Client: The target is a YcaO domain-containing protein from Chromatiaceae.

Target sequence: MTSELLLHFEESLDAETREDLIARLADQLGVSAETHQSEKPHLMFLPTDPERSPPHRVLAAVREQGYHVRIVDL

Starting minibinder: SDKLESLLVVLKDYYKDPDKPIKAFEGYVKKLKKGSKDSIKAKKEFLRVLAEALGDEDILEELEDEENDSPEGLYRIFVRIMEKLLMKQ

Predicted structure:
């Protein structure tokens, strides 16, 4: 099972902000910070773990940082 | 739903020629309302258009592999399509 989630932000993220956010969220959610990087200002890949960091907890953690985010899904 | 709306935004913003991906998205949404048996087939048809629009023959081969004919398998292929779409920029 893939352990990555694709998120779309209303806010524009520069590379430094994105890297800092990924690191903080991975620490907060107890998952690895290793993920594919995107330089697209409104998109982020973030690791997810079905038991520790399911998608709704990932979203909540991002939203607690003040961002308006949605999952890109099929 | 919010998830499908976010996907439409990605298709509009990141494909160089989004007309075919968007038309396929609209067809996919219509097929979702027909029933659960059609959802695997509908997802494959949609993902095939997305992969064709990328010109990615490896992903097209993965779509024809029956081991990937599950919600989890098709989601992995979807993520690969998004990764390639987003990393080409």
């Amino acid at each position: 099972m893939t352990s990555e989630l694709l998120l779309h932000f209303e806010e524009s993220l520069d590379a430094e902000t994105r890297e800092d956010l990924i690191a903080r969220l991975a620490d907060q959610l107890g998952v690895s910070a290793e993920t594919h990087q995107s330089e697209k200002p409104h998109l982020m890949f973030l690791p997810t773990d079905p038991e520790r960091s399911p998608p709704h907890r990932v979203l909540a953690a991002v939203r607690e940082q003040g961002y308006h985010v949605r999952i890109v899904d099929l | 739903s919010d998830k499908l709306e976010s996907l439409l935004v990605v298709l509009k913003d990141y494909y160089k020629d989004p007309d075919k991906p968007i038309k396929a998205f609209e067809g996919y949404v219509k097929k979702l309302k027909k029933g659960s048996k059609d959802s695997i087939k509908a997802k494959k048809e949609f993902l095939r258009v997305l992969a064709e629009a990328l010109g990615d023959e490896d992903i097209l081969e993965e779509l024809e592999d029956e081991e990937n004919d599950s919600p989890e398998g098709l989601y992995r292929i979807f993520v690969r399509i998004m990764e390639k779409l987003l990393m080409k920029q």

Consultant: All structures and outcomes here are computed predictions, untested by experiment.

Client: The first trial is F46P, in binder helix 3, where the phenylalanine rests against target L74. What happens?

Consultant: Predicted binding is reduced, and the variant has no reliable placement on the target. Proline removes the aromatic ring and probably disrupts the helix.

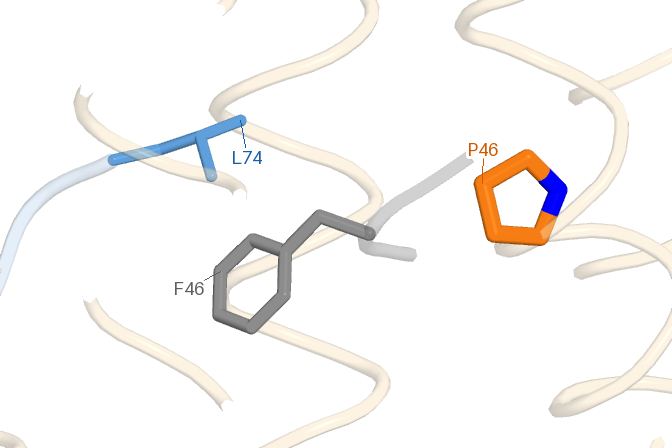
F46P overlaid on the earlier pose, with the old side chain gray, the new one orange and target L74 blue. The close-ups each come from a single predicted structure, whose polar contacts are dashed; the description keeps to bonds found in a majority of the models.

Client: Binder K43, in the same helix, also touches target L74. What about K43F?

Consultant: Predicted binding is greatly reduced. No dependable pose emerges, so contacts cannot tell us why.

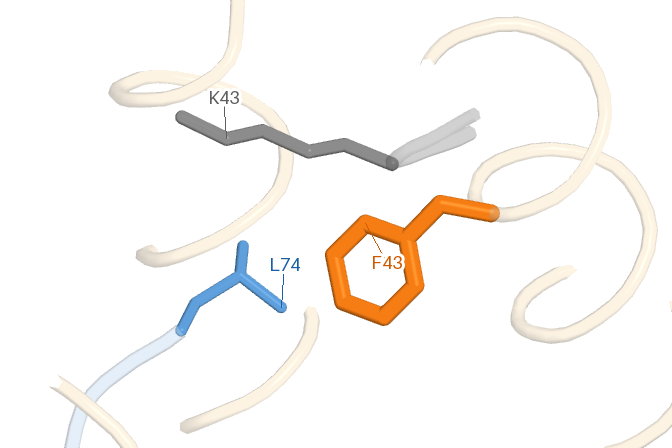
K43F overlaid on the earlier pose, beside target L74.

Client: And K43Y, at that same contact with target L74?

Consultant: Predicted binding is essentially unchanged, so the start remains the running best. Tyrosine keeps the contact. Among other shifts, target L74 gains binder F25 as a neighbor and a backbone hydrogen bond from binder Y28, but loses binder L47. The gains and losses may cancel.

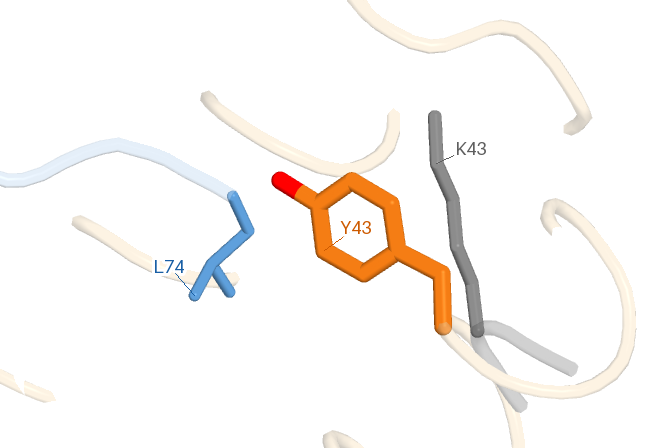
K43Y beside target L74.

Client: The binder's own L74, in helix 5, only grazes target L74. What does L74A do?

Consultant: It leaves predicted binding about unchanged and is not kept. Alanine is similarly peripheral, and binder M87 loses contact with target H36. The leucine's bulk seems to contribute little.

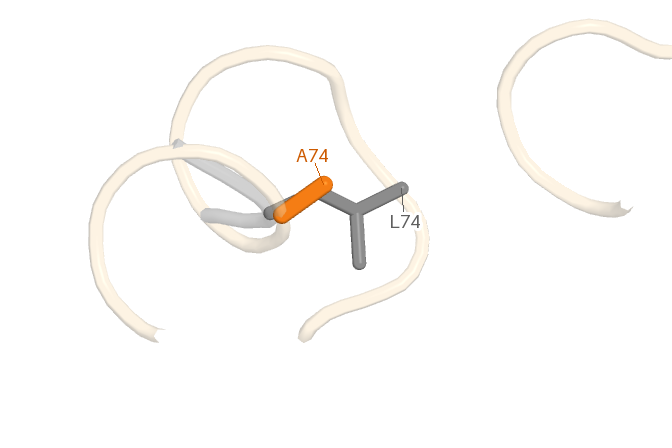
The binder replacement L74A, with no target residue near enough to draw.

Client: Binder E83, in helix 5, lies against target H36 and F45, hydrogen-bonds to that histidine and sits near target E4. How does E83F fare?

Consultant: Predicted binding is greatly improved, making this the running best. Phenylalanine gives up the hydrogen bond but still touches H36 and F45. It probably suits those rings better, while removing the repulsion from negatively charged E4. Elsewhere, binder Y75 gains contact with target L5 and a hydrogen bond to the backbone of target V72.

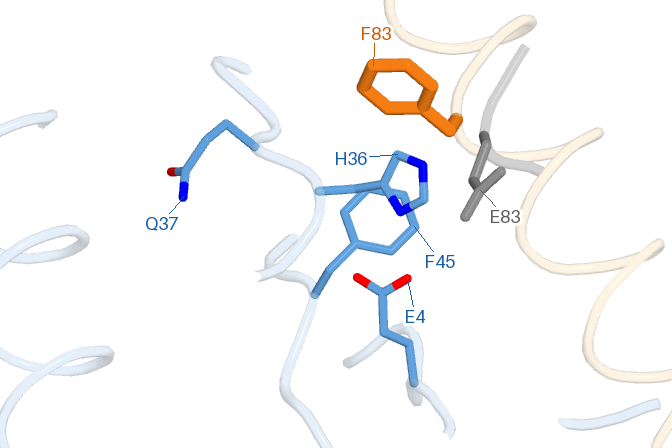
E83F with target E4, H36, Q37 and F45.

Client: With E83F carried forward, what does K43L do to the lysine's site against target L74?

Consultant: Predicted binding is sharply reduced, with no trustworthy pose. Leucine and phenylalanine both fare badly while tyrosine is tolerated, so this position may need a polar tip, though not necessarily a charge.

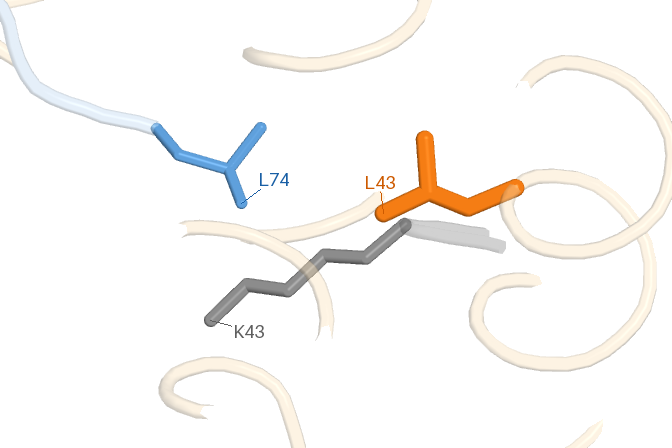
K43L overlaid on the earlier pose, beside target L74.

Client: Binder S6, in helix 1, touches target V72. What comes of S6L?

Consultant: Predicted binding is improved, and the running best becomes S6L/E83F. Leucine reaches target H8 and R70 as well as V72, plausibly covering surface that serine is too small to span. Binder K3 also gains a hydrogen bond to the backbone of target L74, although binder E5 loses its salt bridge with target R70.

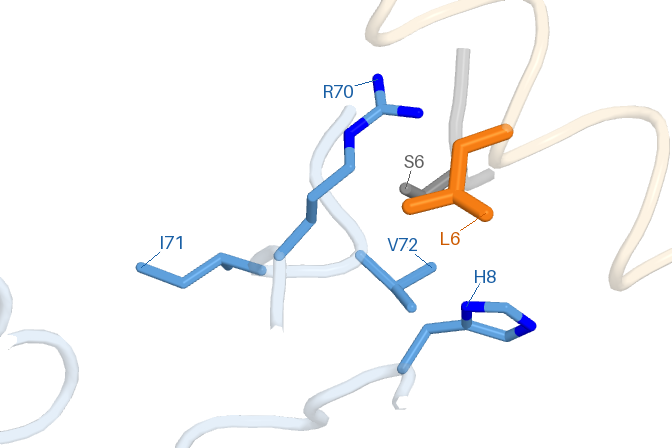
S6L with target H8, R70, I71 and V72.

Client: In helix 3, binder L47 leans on target L74. What about L47F?

Consultant: This replacement reduces predicted binding. Phenylalanine still touches the same leucine, so the contacts offer no clear explanation. A rigid ring may simply fit less well.

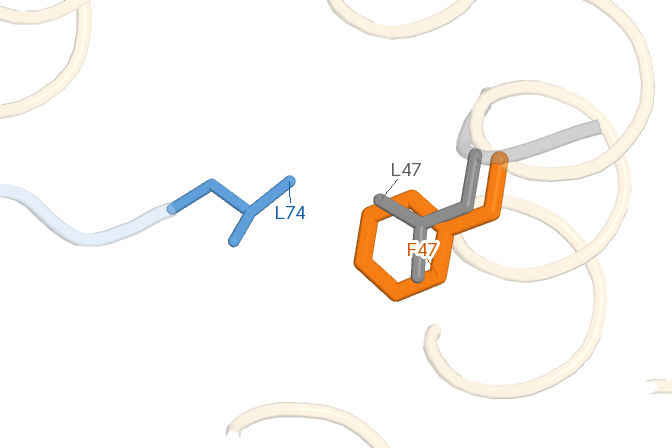
L47F beside target L74.

Client: Binder M82, in helix 5, meets L6 on a target strand. How does M82L compare?

Consultant: Predicted binding is reduced, even though that contact persists. Perhaps the flexible, unbranched methionine follows the surface better than leucine, but the contacts do not settle it.

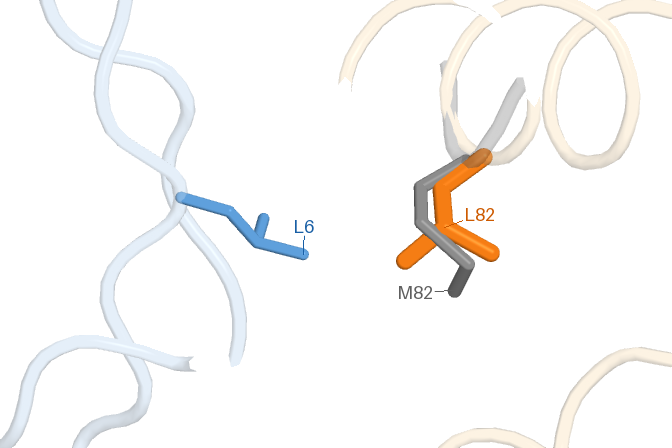
M82L beside target L6.

Client: Binder Y75, also in helix 5, touches target L5 and hydrogen-bonds to the backbone of target L6 and V72. What happens with Y75I?

Consultant: The result is reduced predicted binding. Isoleucine touches target D73 instead, and both hydrogen bonds disappear. The likely cost is losing the tyrosine's reach and hydroxyl group.

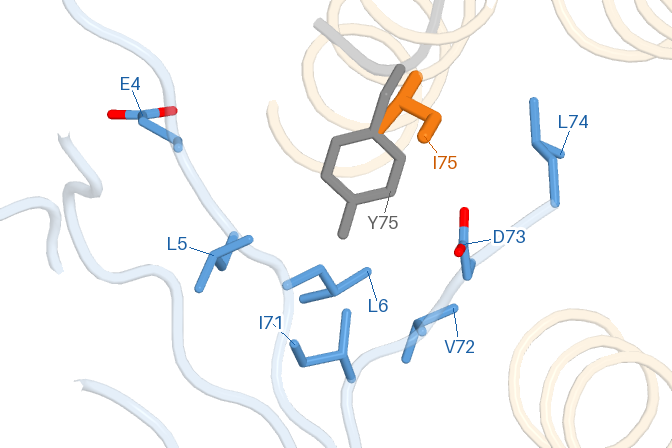
Y75I among target residues including L5, L6, V72 and D73.

Client: Binder M87, late in helix 5, has no consistent target contact in the running best. What does M87N do?

Consultant: Predicted binding is practically unchanged, so methionine stays. Asparagine hydrogen-bonds to the backbone of target Q37, but binder K3 loses its bond to target L74, which may offset the gain.

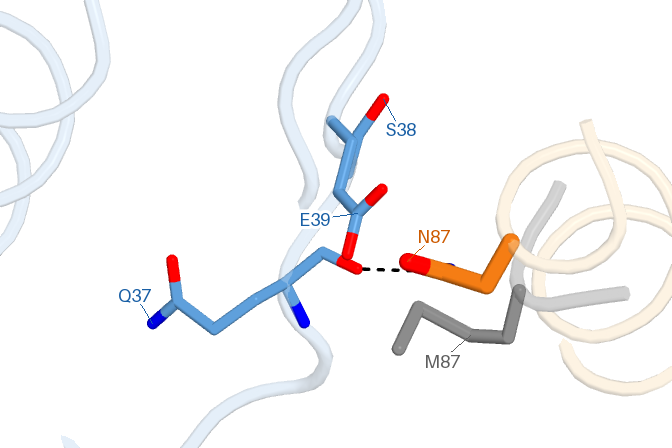
M87N with target Q37, S38 and E39.

Client: In helix 1, binder L7 now sits against target L74. How does L7Y fare?

Consultant: Predicted binding is greatly reduced. Yet tyrosine touches target V72, D73 and L74 and hydrogen-bonds to the backbone of the latter two. Binder V10 loses contact with target V72, so the larger ring may displace the helix, though the contacts hardly explain so large a drop.

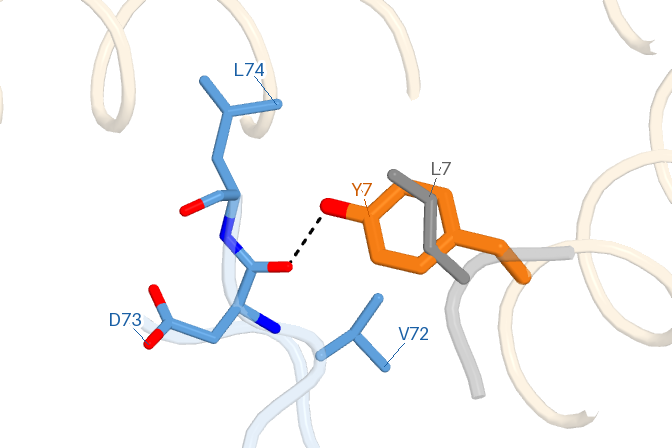
L7Y with target V72, D73 and L74.

Client: Binder L6 spans target H8, R70 and V72. What about L6E?

Consultant: It strongly reduces predicted binding. Glutamate touches and hydrogen-bonds to H8 but leaves R70 and V72. Binder V10 and Y14 also lose contact with target V72 and L43, respectively. Since leucine outranks both serine and glutamate, this site appears to favor nonpolar bulk.

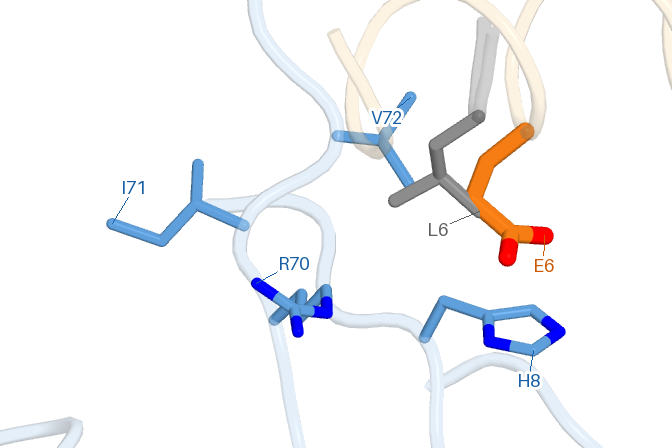
L6E with target H8, R70, I71 and V72.

Client: Binder K3, early in helix 1, hydrogen-bonds to the backbone of target L74. What follows from K3Y?

Consultant: Predicted binding is reduced by a wide margin. Tyrosine rests on target D73 without that bond, and binder L6, V10 and Y14 each lose some contact. Lysine's positive charge probably suits this acidic end of the target chain and helps seat the helix.

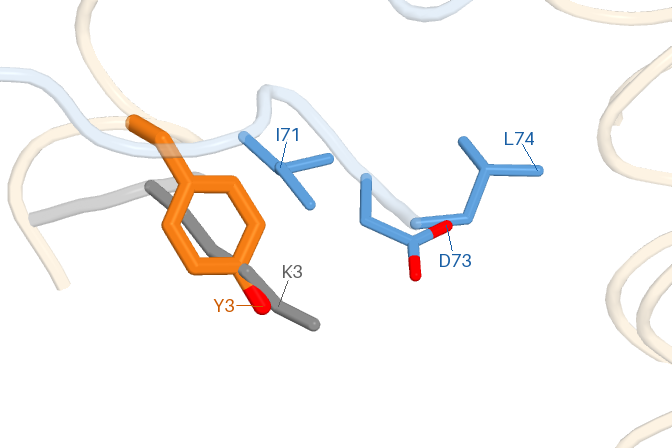
K3Y with target I71, D73 and L74, the old binder overlaid on the new pose.

Client: Returning to binder Y75, with its target L5 contact and backbone hydrogen bonds, what does Y75R do?

Consultant: Predicted binding is greatly reduced. Arginine keeps the L5 contact and forms a salt bridge with target D73, but the bonds to the backbone of target L6 and V72 are gone. As with isoleucine, this suggests that those bonds matter, and that a charge pair is no substitute.

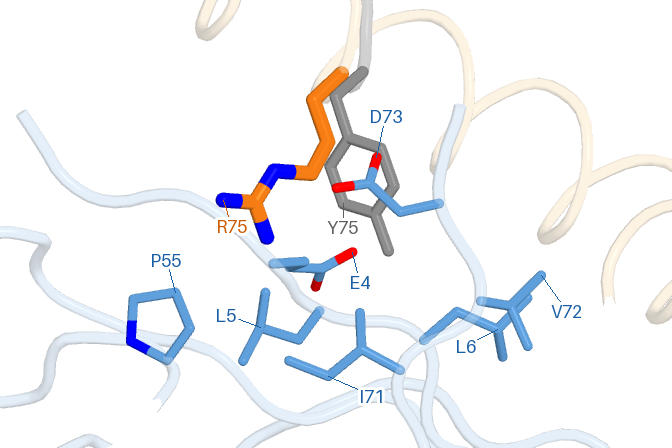
Y75R among target residues including L5, L6, V72 and D73.

Client: Binder Y14, in helix 1, lies against target K40 and L43. How does Y14V compare?

Consultant: Predicted binding is improved, and the replacement joins the running best. Valine only brushes L43, but binder D13 now forms a salt bridge with target K40, and binder M87 touches target Q37. The smaller side chain may give K40 room to reach the aspartate.

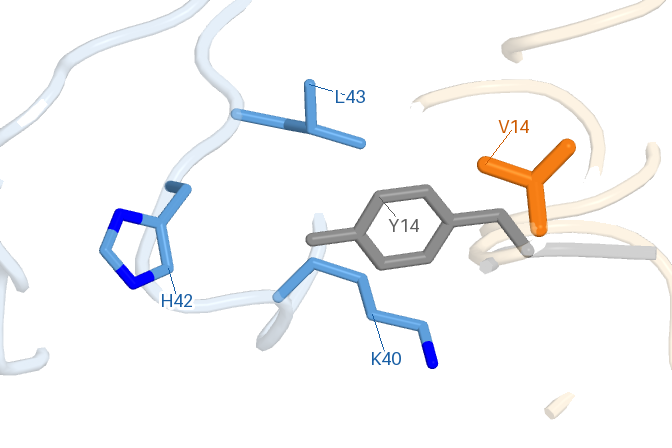
Y14V with target K40, H42 and L43.

Client: Which design is best overall?

Consultant: It is S6L/Y14V/E83F, with a confidently modelled interface and greatly improved predicted binding over the start.

Its sequence: SDKLELLLVVLKDVYKDPDKPIKAFEGYVKKLKKGSKDSIKAKKEFLRVLAEALGDEDILEELEDEENDSPEGLYRIFVRIMFKLLMKQ

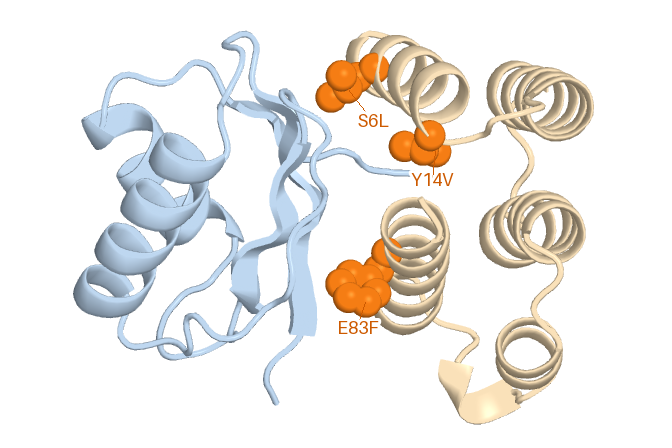
The final complex, with the target pale blue, the binder pale orange and the S6L/Y14V/E83F side chains as orange spheres.

Client: What does this target want from a binder?

Consultant: The predictions favor nonpolar coverage held in place by well-positioned polar groups. In binder helix 1, that means lysine at 3 for the backbone of target L74, leucine at 6 across target H8, R70 and V72, and a compact residue at 14, which seems to let binder D13 pair with target K40. In helix 5, they favor tyrosine at 75 for its bonds to the target backbone, methionine at 82 against target L6, and phenylalanine at 83 against target H36 and F45.

Around target L74, the preferred design keeps binder L7, Y28, F46, L47 and F78, with a long, polar-tipped side chain at 43. Binder positions 74 and 87 appear more tolerant.

The predictions disfavor acidic residues at binder positions 6 and 83, proline at 46, wholly nonpolar residues at 43, and the aromatic rings tried at 3, 7 and 47. They also argue against adding a hydrogen bond or salt bridge at the expense of existing packing or backbone bonds.